Side-chain edits in a nanobody against 4a-hydroxytetrahydrobiopterin dehydratase

A largely helical surface that mixes charged, polar and greasy side chains asks a binder to cover hydrocarbon without stranding polar groups away from water. Such a site is the target here, on the 4a-hydroxytetrahydrobiopterin dehydratase of Paraperlucidibaca. All structures are models, and their effects on binding are computed rather than measured.

Target sequence: MNTLWPQWQTRDDGLHIAMGFANFDAVQGFVTELMAWAQRNDHHPEVSFGYAQATVRWFSHDAGAITERDQRAARATQQLMTTWGATVS

Starting nanobody, numbered sequentially rather than by an antibody scheme: QVQLVESGGGLVRTGGSLRLSCAASGSTFRIFAMKWYRQAPGLQREWIATINYRGSTFYASSVEGRFTGSRENEETVYLYLNNLEPEDTAVYYCEVYLYPDFDSYWGQGTQVTVSS

The two are predicted to dock like this:
């Protein structure tokens, strides 16, 4: 499944998504693996998270815009969300 | 390269049960998660269950409490479908999500049909 979910919000400062988790172990797993993906792909998100929720924003600062790098990162984010059972908010 | 085969689909009456299986072959040491999706005619493919590398299981709310996933080994997972309703009629797919490439592979699907 390559398409972005309709719950991604396109804003001036990037692609945004908010999500909930069953527990903090799932949050930790998601964030840890998202950071690993970011480092391997040299493209890094803004991430906010708490006990059972997170938000992710992707933006290409060098381009001043949303680019294909952000869309590819958003698809990877979706994969990690289902890996850790996240539900869109 | 990973190859997936789903099996276990069929025709069952409302209230019935089925067990689906997904068998992976190839570079299975890299499997990060095995996931189940379904697609009913005319609808988008829906995520329904995950068994990840930590052994954690997660379910979509539409199936929680009725469907149960389990891992037999690194290469094979099952999805137990209980209390089936006609709305569960769909082609069921498994997906493996691989580390570290973060690529995914899909099977061909297995048809589940729930009759009144």
């Amino acid at each position: 499944m390559n398409t972005l979910w309709p719950q991604w919000q396109t804003r001036d400062d990037g692609l945004h998504i908010a999500m909930g988790f069953a527990n903090f172990d799932a949050v930790q797993g998601f964030v840890t693996e998202l950071m690993a993906w970011a480092q391997r792909n040299d493209h890094h998100p803004e991430v906010s998270f708490g006990y059972a929720q997170a938000t992710v924003r992707w933006f290409s600062h060098d381009a001043g815009a949303i680019t294909e790098r952000d869309q590819r990162a958003a698809r990877a984010t979706q994969q990690l969300m289902t890996t850790w059972g996240a539900t869109v908010s | 390269q990973v190859q997936l085969v789903e099996s276990g689909g069929g025709l069952v009456r409302t209230g019935g049960s089925l067990r689906l299986s997904c068998a992976a072959s190839g570079s299975t040491f890299r499997i990060f998660a095995m996931k189940w999706y379904r697609q009913a005619p005319g609808l988008q493919r829906e995520w329904i269950a995950t068994i990840n590398y930590r052994g954690s299981t997660f379910y979509a709310s539409s199936v929680e409490g009725r469907f149960t996933g389990s891992r037999e080994n690194e290469e094979t997972v099952y999805l137990y479908l209980n209390n089936l309703e006609p709305e569960d009629t769909a082609v069921y797919y498994c997906e493996v999500y691989l580390y570290p490439d973060f690529d995914s592979y899909w099977g061909q699907g297995t048809q589940v049909t729930v009759s009144s």

In the starting model, the nanobody's binding loops, CDR1 to CDR3, meet the target's helix end from Gln79 to Gly85, along with its Ala26, Glu33, Trp37 and Arg40. Each mutant is made from the running best and compared with it. Edited residues are always the binder's.

Binding after Thr50 to Gln, in CDR2, is predicted to deteriorate sharply. Thr50 hydrogen-bonds to the backbone of the target's Thr82 and packs against Thr82 and Thr83. The mutant has no reliable pose, perhaps because the longer glutamine does not fit so close to the backbone.

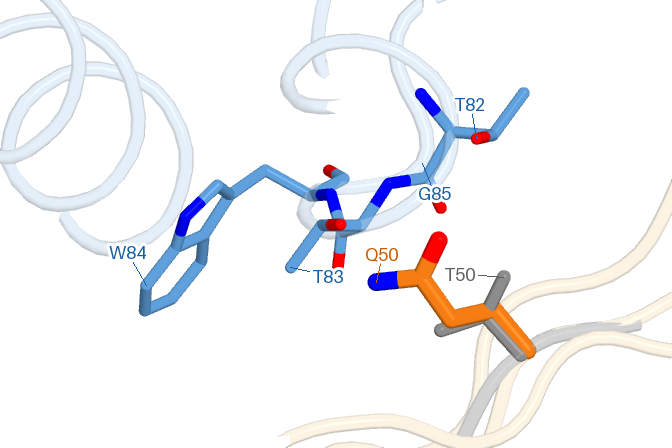
Thr50 to Gln, laid onto the earlier pose beside target Thr82 to Gly85, with the old side chain gray, the new one orange and target residues blue. Each close-up shows one of several predicted models, with close polar atoms joined by dashes; the discussion ignores those that don't recur across predictions.

In the mutant combining Phe32 to His, Lys35 to Ser and Pro100 to Glu, the predicted hold on the target is far weaker. Originally, Phe32 rests on the target's Glu33 and Thr83, Lys35 hydrogen-bonds to its Gln79, Thr82 and Thr83, and the Pro100 backbone bonds to its Arg40. No convincing complex emerges, and no single edit can be blamed.

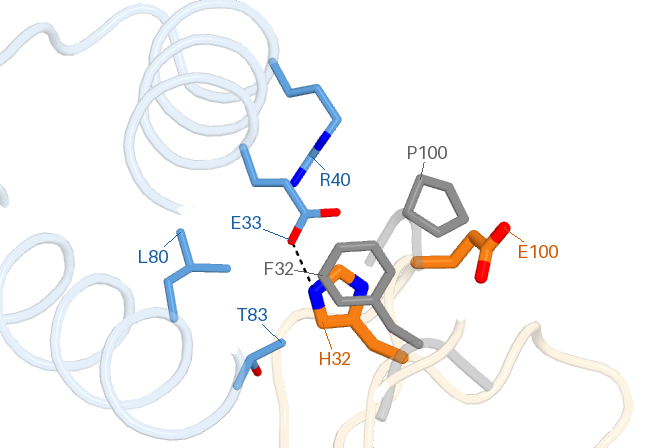
Phe32 to His and Pro100 to Glu, with target Glu33, Arg40, Leu80 and Thr83.

Consider Tyr53 to Glu, which is expected to worsen binding greatly. This CDR2 tyrosine hydrogen-bonds to the target's Glu33 and lies against its Trp84. Glutamate removes the ring and would bring like charges together, either of which could explain why the model finds no dependable pose.

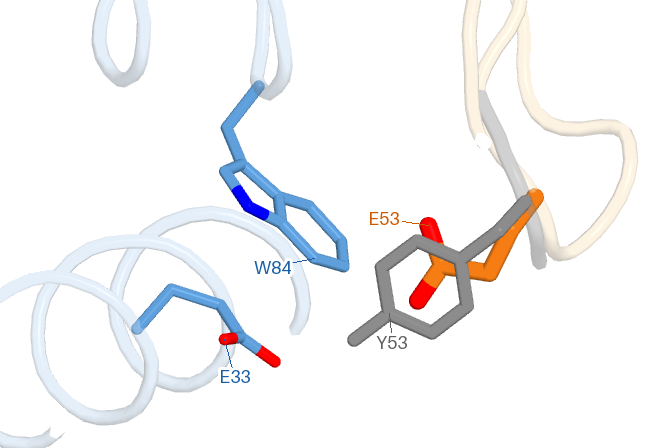
Tyr53 to Glu, laid onto the earlier pose beside target Glu33 and Trp84.

Tyr53 to Ser, Tyr97 to Thr and Tyr99 to Gly together are a probable wash. Ser53 and Gly99 make no lasting contact, and Thr97 only grazes the target's Gln79 and Thr83. The pose shifts, however, and the binder's Phe102 and Ser104 gain hydrogen bonds to Gln79, possibly offsetting the losses. The starting design remains the running best.

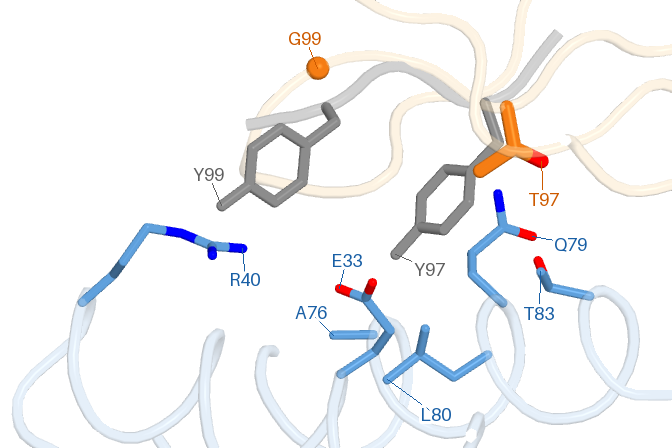
Tyr97 to Thr and Tyr99 to Gly, with target residues including Arg40, Gln79 and Thr83.

Predicted binding after Tyr97 to Leu, in CDR3, improves. Both side chains pack against the target's Gln79, so the contacts do not explain the gain, though the ring is evidently dispensable. This mutant becomes the running best.

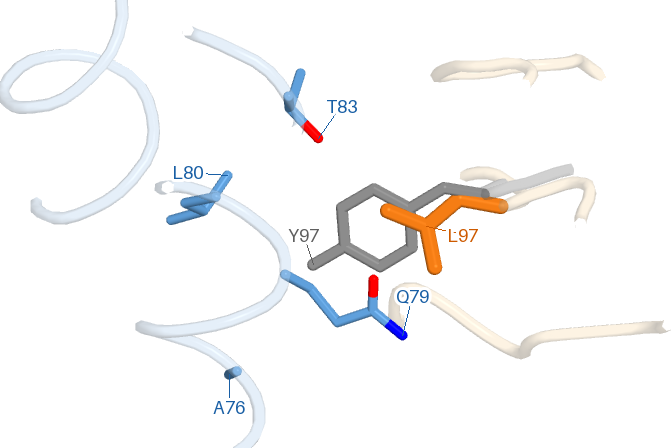
Tyr97 to Leu, with target Ala76, Gln79, Leu80 and Thr83.

With Phe32 to Ala, Thr50 to Lys and Tyr53 to His, the modelled hold is much weaker. The edits shrink the side chain covering the target's Glu33, Leu80 and Thr83, put a long cation by its Thr82 backbone, and alter the ring on its Trp84. Any of these might account for the lack of a credible pose.

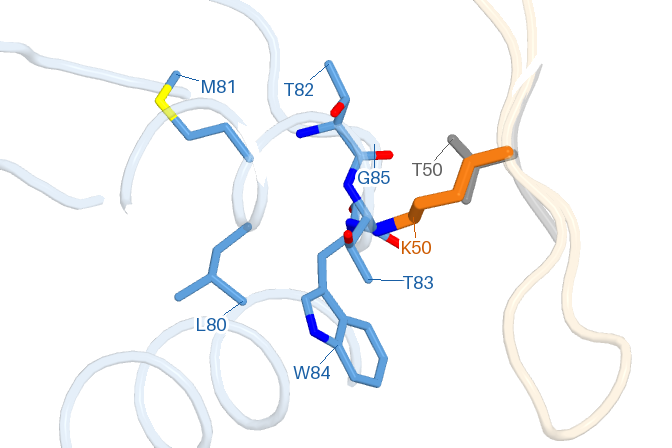
Thr50 to Lys, laid onto the earlier pose beside target Leu80 to Gly85.

Consider next Phe32 to Glu, Leu97 to Thr and Phe102 to Leu, which together worsen predicted binding severely. Glu32 and Thr97 make no stable contact. Where Phe102 covers the target's Trp37, Ala76 and Leu80, Leu102 instead meets its Ala36 and Gln39 and makes a backbone hydrogen bond to Arg40. The binder's Trp47 and Pro100 also lose contacts, suggesting a wider rearrangement.

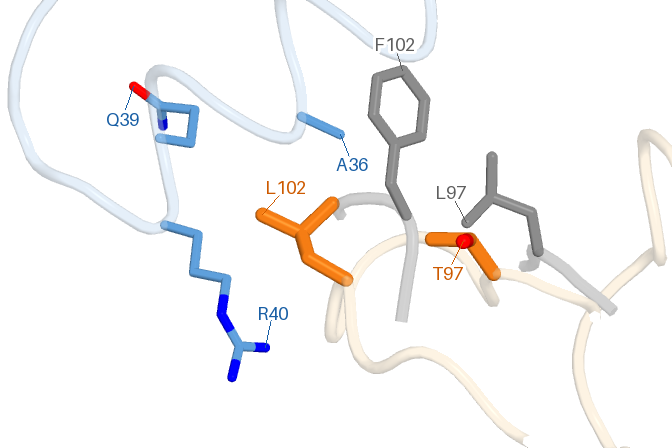
Phe102 to Leu and Leu97 to Thr, with the old binder laid onto the new pose beside target Ala36, Gln39 and Arg40.

Phe32 to Leu, Asn52 to Ser and Leu97 to Met amount to a probable large impairment. The nanobody docks differently, with Leu32 out of steady contact and Met97 on the target's Glu33 rather than Gln79. Ser52 reaches the target's Asp25 and Trp84, but the hydrogen bond from Asn52 to the Thr83 backbone is gone. Conservative edits can thus add up to a different pose.

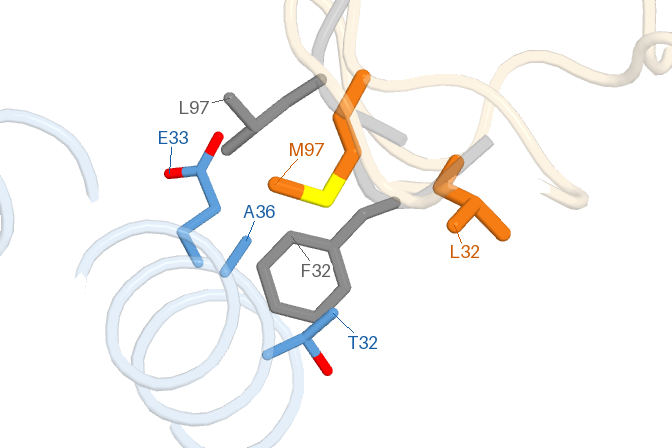
Phe32 to Leu and Leu97 to Met, with the old binder laid onto the new pose beside target Thr32, Glu33 and Ala36.

Binding after Arg54 to Trp, Phe58 to Val and Glu95 to Leu is computed to deteriorate steeply, and no pose is trustworthy. Arg54 and Phe58 normally lie against the target's Trp84, while Glu95 hydrogen-bonds to its Gln79, something a leucine side chain cannot do. The three effects cannot be separated.

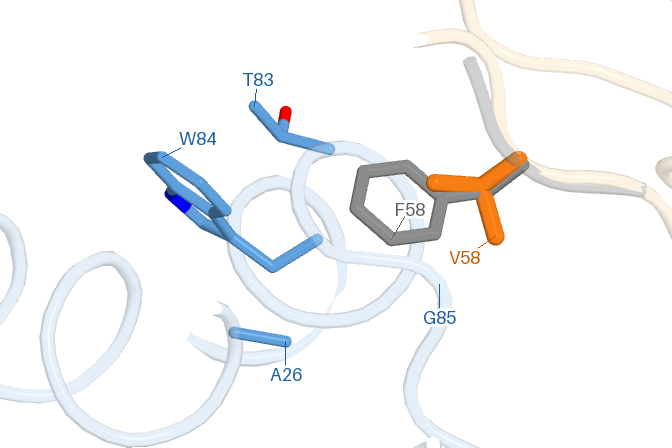
Phe58 to Val, laid onto the earlier pose beside target Ala26, Thr83, Trp84 and Gly85.

In the Phe58 to Asn mutant, the expected hold is far weaker. The CDR2 phenyl ring spans the target's Ala26, Thr83, Trp84 and Gly85. A small polar amide probably cannot cover this patch, and the model settles on no clear pose.

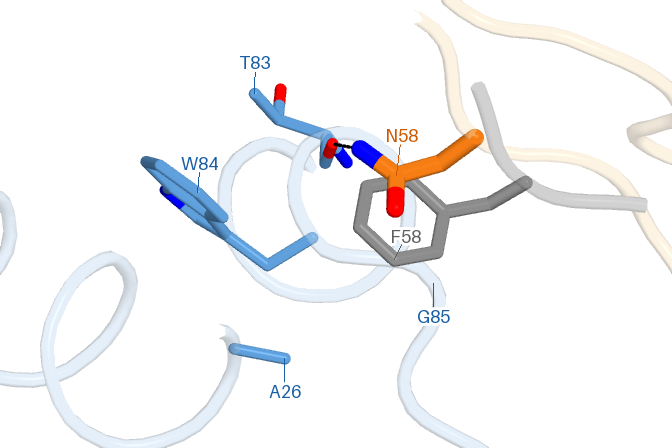
Phe58 to Asn, with target Ala26, Thr83, Trp84 and Gly85.

Consider Tyr53 to Ile, which is predicted to worsen binding markedly. Isoleucine keeps neither the hydrogen bond to the target's Glu33 nor the packing on Glu33 and Trp84, although the binder's Asn52 now touches Trp84. Hydrophobicity alone appears not to replace the tyrosine's reach and flat face.

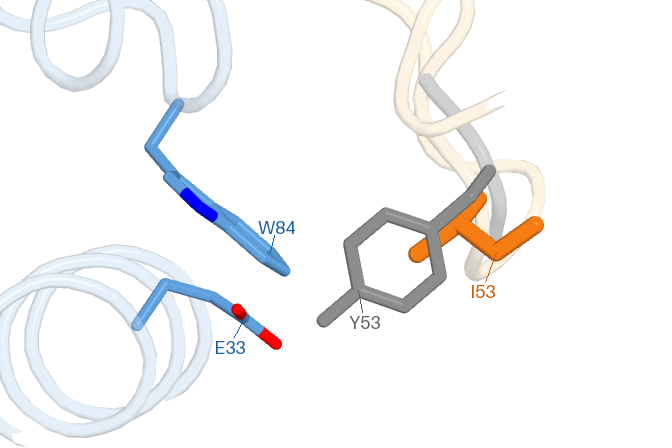
Tyr53 to Ile, with target Glu33 and Trp84.

Phe32 to Tyr, Ala33 to Gly and Tyr53 to Ile bring a probable major impairment, with no reliable pose. The CDR1 edits add a hydroxyl near the target's Glu33 and remove a methyl that brushes its Thr83. Since Ile53 is damaging alone, little can be inferred about them.

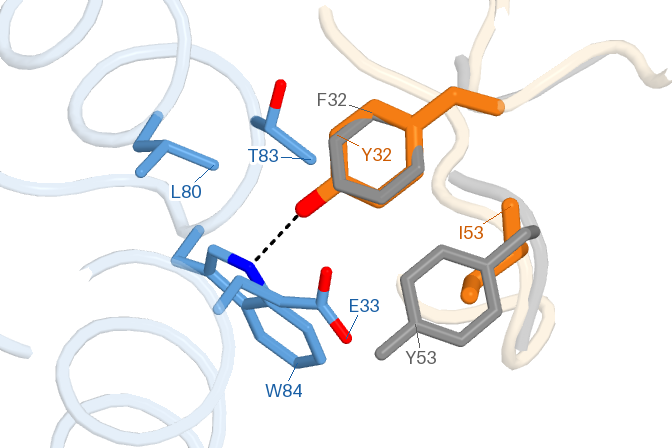
Phe32 to Tyr and Tyr53 to Ile, with target Glu33, Leu80, Thr83 and Trp84.

Modelled binding after Ala33 to Asn, Tyr53 to Thr and Arg54 to Tyr deteriorates greatly. Both CDR2 side chains on the target's Trp84 change while a larger group is placed by its Thr83. Without a credible pose the cause is uncertain, but a ring at 54 does not rescue this combination.

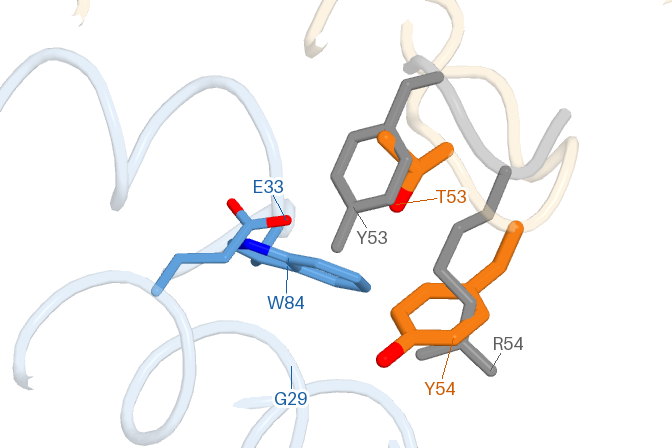
Tyr53 to Thr and Arg54 to Tyr, with target Gly29, Glu33 and Trp84.

In the mutant with Thr50 to Ala, Tyr53 to Arg and Arg54 to Asn, the predicted hold is much weaker. Ala50 still touches the target's Thr83 but cannot bond to the Thr82 backbone. Arg53 forms no lasting pair with the target's Glu33, Asn54 merely skims Trp84, and the binder's Lys35 loses its bond to Thr83. New packing by the binder's Ala33 and Asn52 apparently cannot compensate.

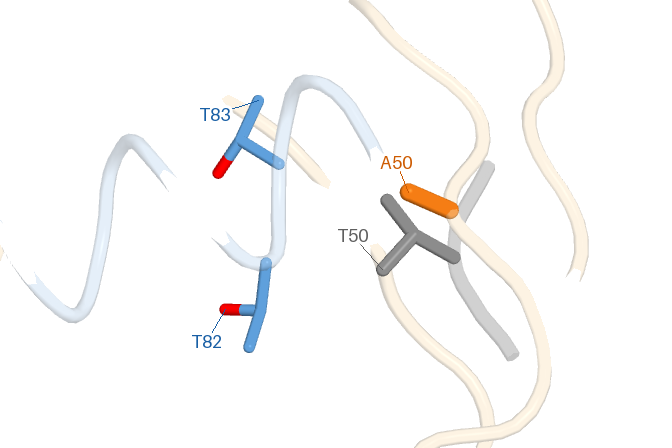
Thr50 to Ala, with target Thr82 and Thr83.

Consider Phe32 to Glu, Ser56 to Asp and Leu97 to Thr, which together are expected to improve binding. Glu32 hydrogen-bonds to the target's Thr83, while Thr97 only brushes Gln79 and Thr83. Asp56 lies near the like charge of the target's Asp25, but the binder's Arg54 gains a salt bridge to that residue, and its Ala33 and Thr50 pack more closely on the helix end. Glu32 and Thr97 fared badly earlier with Leu102 and without Asp56, so their value seems to depend on context. All three edits enter the running best.

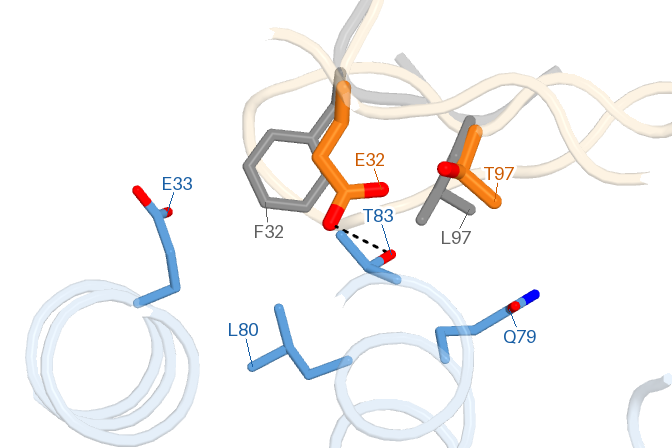
Phe32 to Glu and Leu97 to Thr, with target Glu33, Gln79, Leu80 and Thr83.

Phe58 to Tyr is a probable wash. The ring still covers the target's Ala26, Trp84 and Gly85, though its Thr83 contact lapses, as does a salt bridge from the binder's Asp101 to the target's Arg40. Set beside the asparagine mutant, this suggests that the ring is what matters. Phe58 stays.

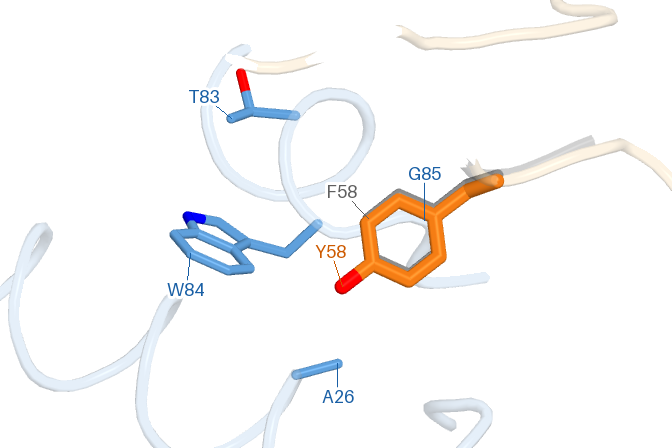
Phe58 to Tyr, with target Ala26, Thr83, Trp84 and Gly85.

Binding after Met34 to Trp, Tyr99 to Phe and Phe102 to Leu is predicted to improve. Position 34 has no steady target contact either way, and Phe99 rests on the target's Glu33 as the tyrosine did. Leu102 keeps the target's Trp37 and Leu80 but releases Ala76 and Gln79. The binder's Glu32 and Asn52 gain packing, while both the attraction and the repulsion at the target's Asp25 disappear, along with a hydrogen bond to its Asn41. These exchanges single out no cause, and all three edits join the running best.

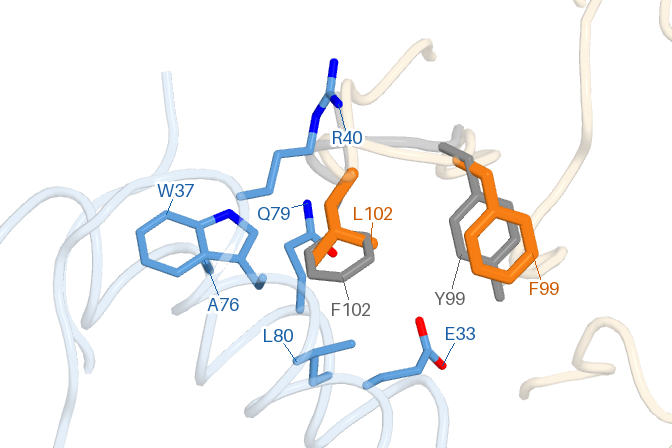
Phe102 to Leu and Tyr99 to Phe, with target residues including Glu33, Trp37 and Leu80.

In the Lys35 to Leu mutant, the computed hold is far weaker. Lysine hydrogen-bonds to the target's Gln79, through both backbone and side chain, and to Thr82 and Thr83, whereas leucine only packs on Thr82. The binder's Glu95 also loses its bond to Gln79, and new contacts there from Leu102 do not make up for it. The lysine's amino group probably organizes this polar cluster, and it is retained.

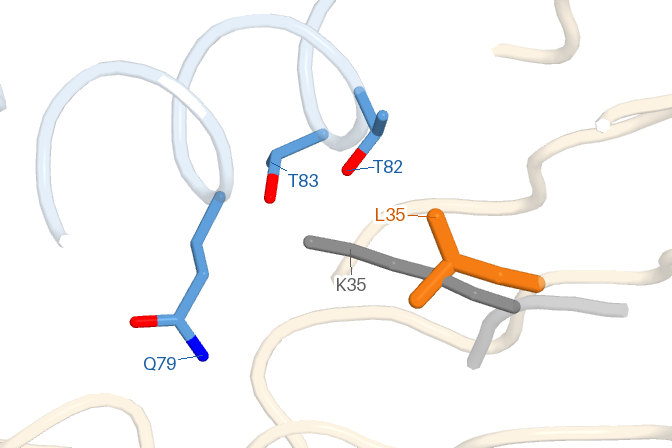
Lys35 to Leu, with target Gln79, Thr82 and Thr83.

The best design overall differs from the start by Phe32 to Glu, Met34 to Trp, Ser56 to Asp, Tyr97 to Thr, Tyr99 to Phe and Phe102 to Leu. It is predicted to bind far better, with a confidently modelled interface.

Final sequence: QVQLVESGGGLVRTGGSLRLSCAASGSTFRIEAWKWYRQAPGLQREWIATINYRGDTFYASSVEGRFTGSRENEETVYLYLNNLEPEDTAVYYCEVTLFPDLDSYWGQGTQVTVSS

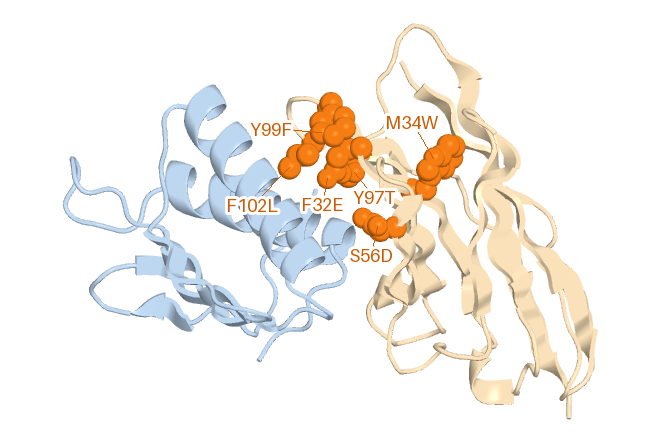
The final complex, with the target pale blue, the binder pale orange and side chains that differ from the start as orange spheres.

The predictions favor a binder that meets the target's helix end with well-placed hydrogen bonds: Lys35 to Gln79, Thr82 and Thr83, a compact Thr50 to the Thr82 backbone and, though never edited alone, Asn52 to the Thr83 backbone and Glu95 to Gln79. Around the target's Trp84 they favor aromatic rings, with Phe or Tyr at 58 and Tyr at 53, whose replacement was tolerated only in a multiple mutant with a shifted pose.

Positions 32, 97, 99 and 102 have more latitude. In combination, the models accept Glu32 on the target's Thr83, a smaller residue at 97, Phe99 on its Glu33 and Leu102 on its Trp37 and Leu80. They disfavor leucine at 35, a long side chain at 50, a small polar one at 58, and an acidic or branched aliphatic one at 53.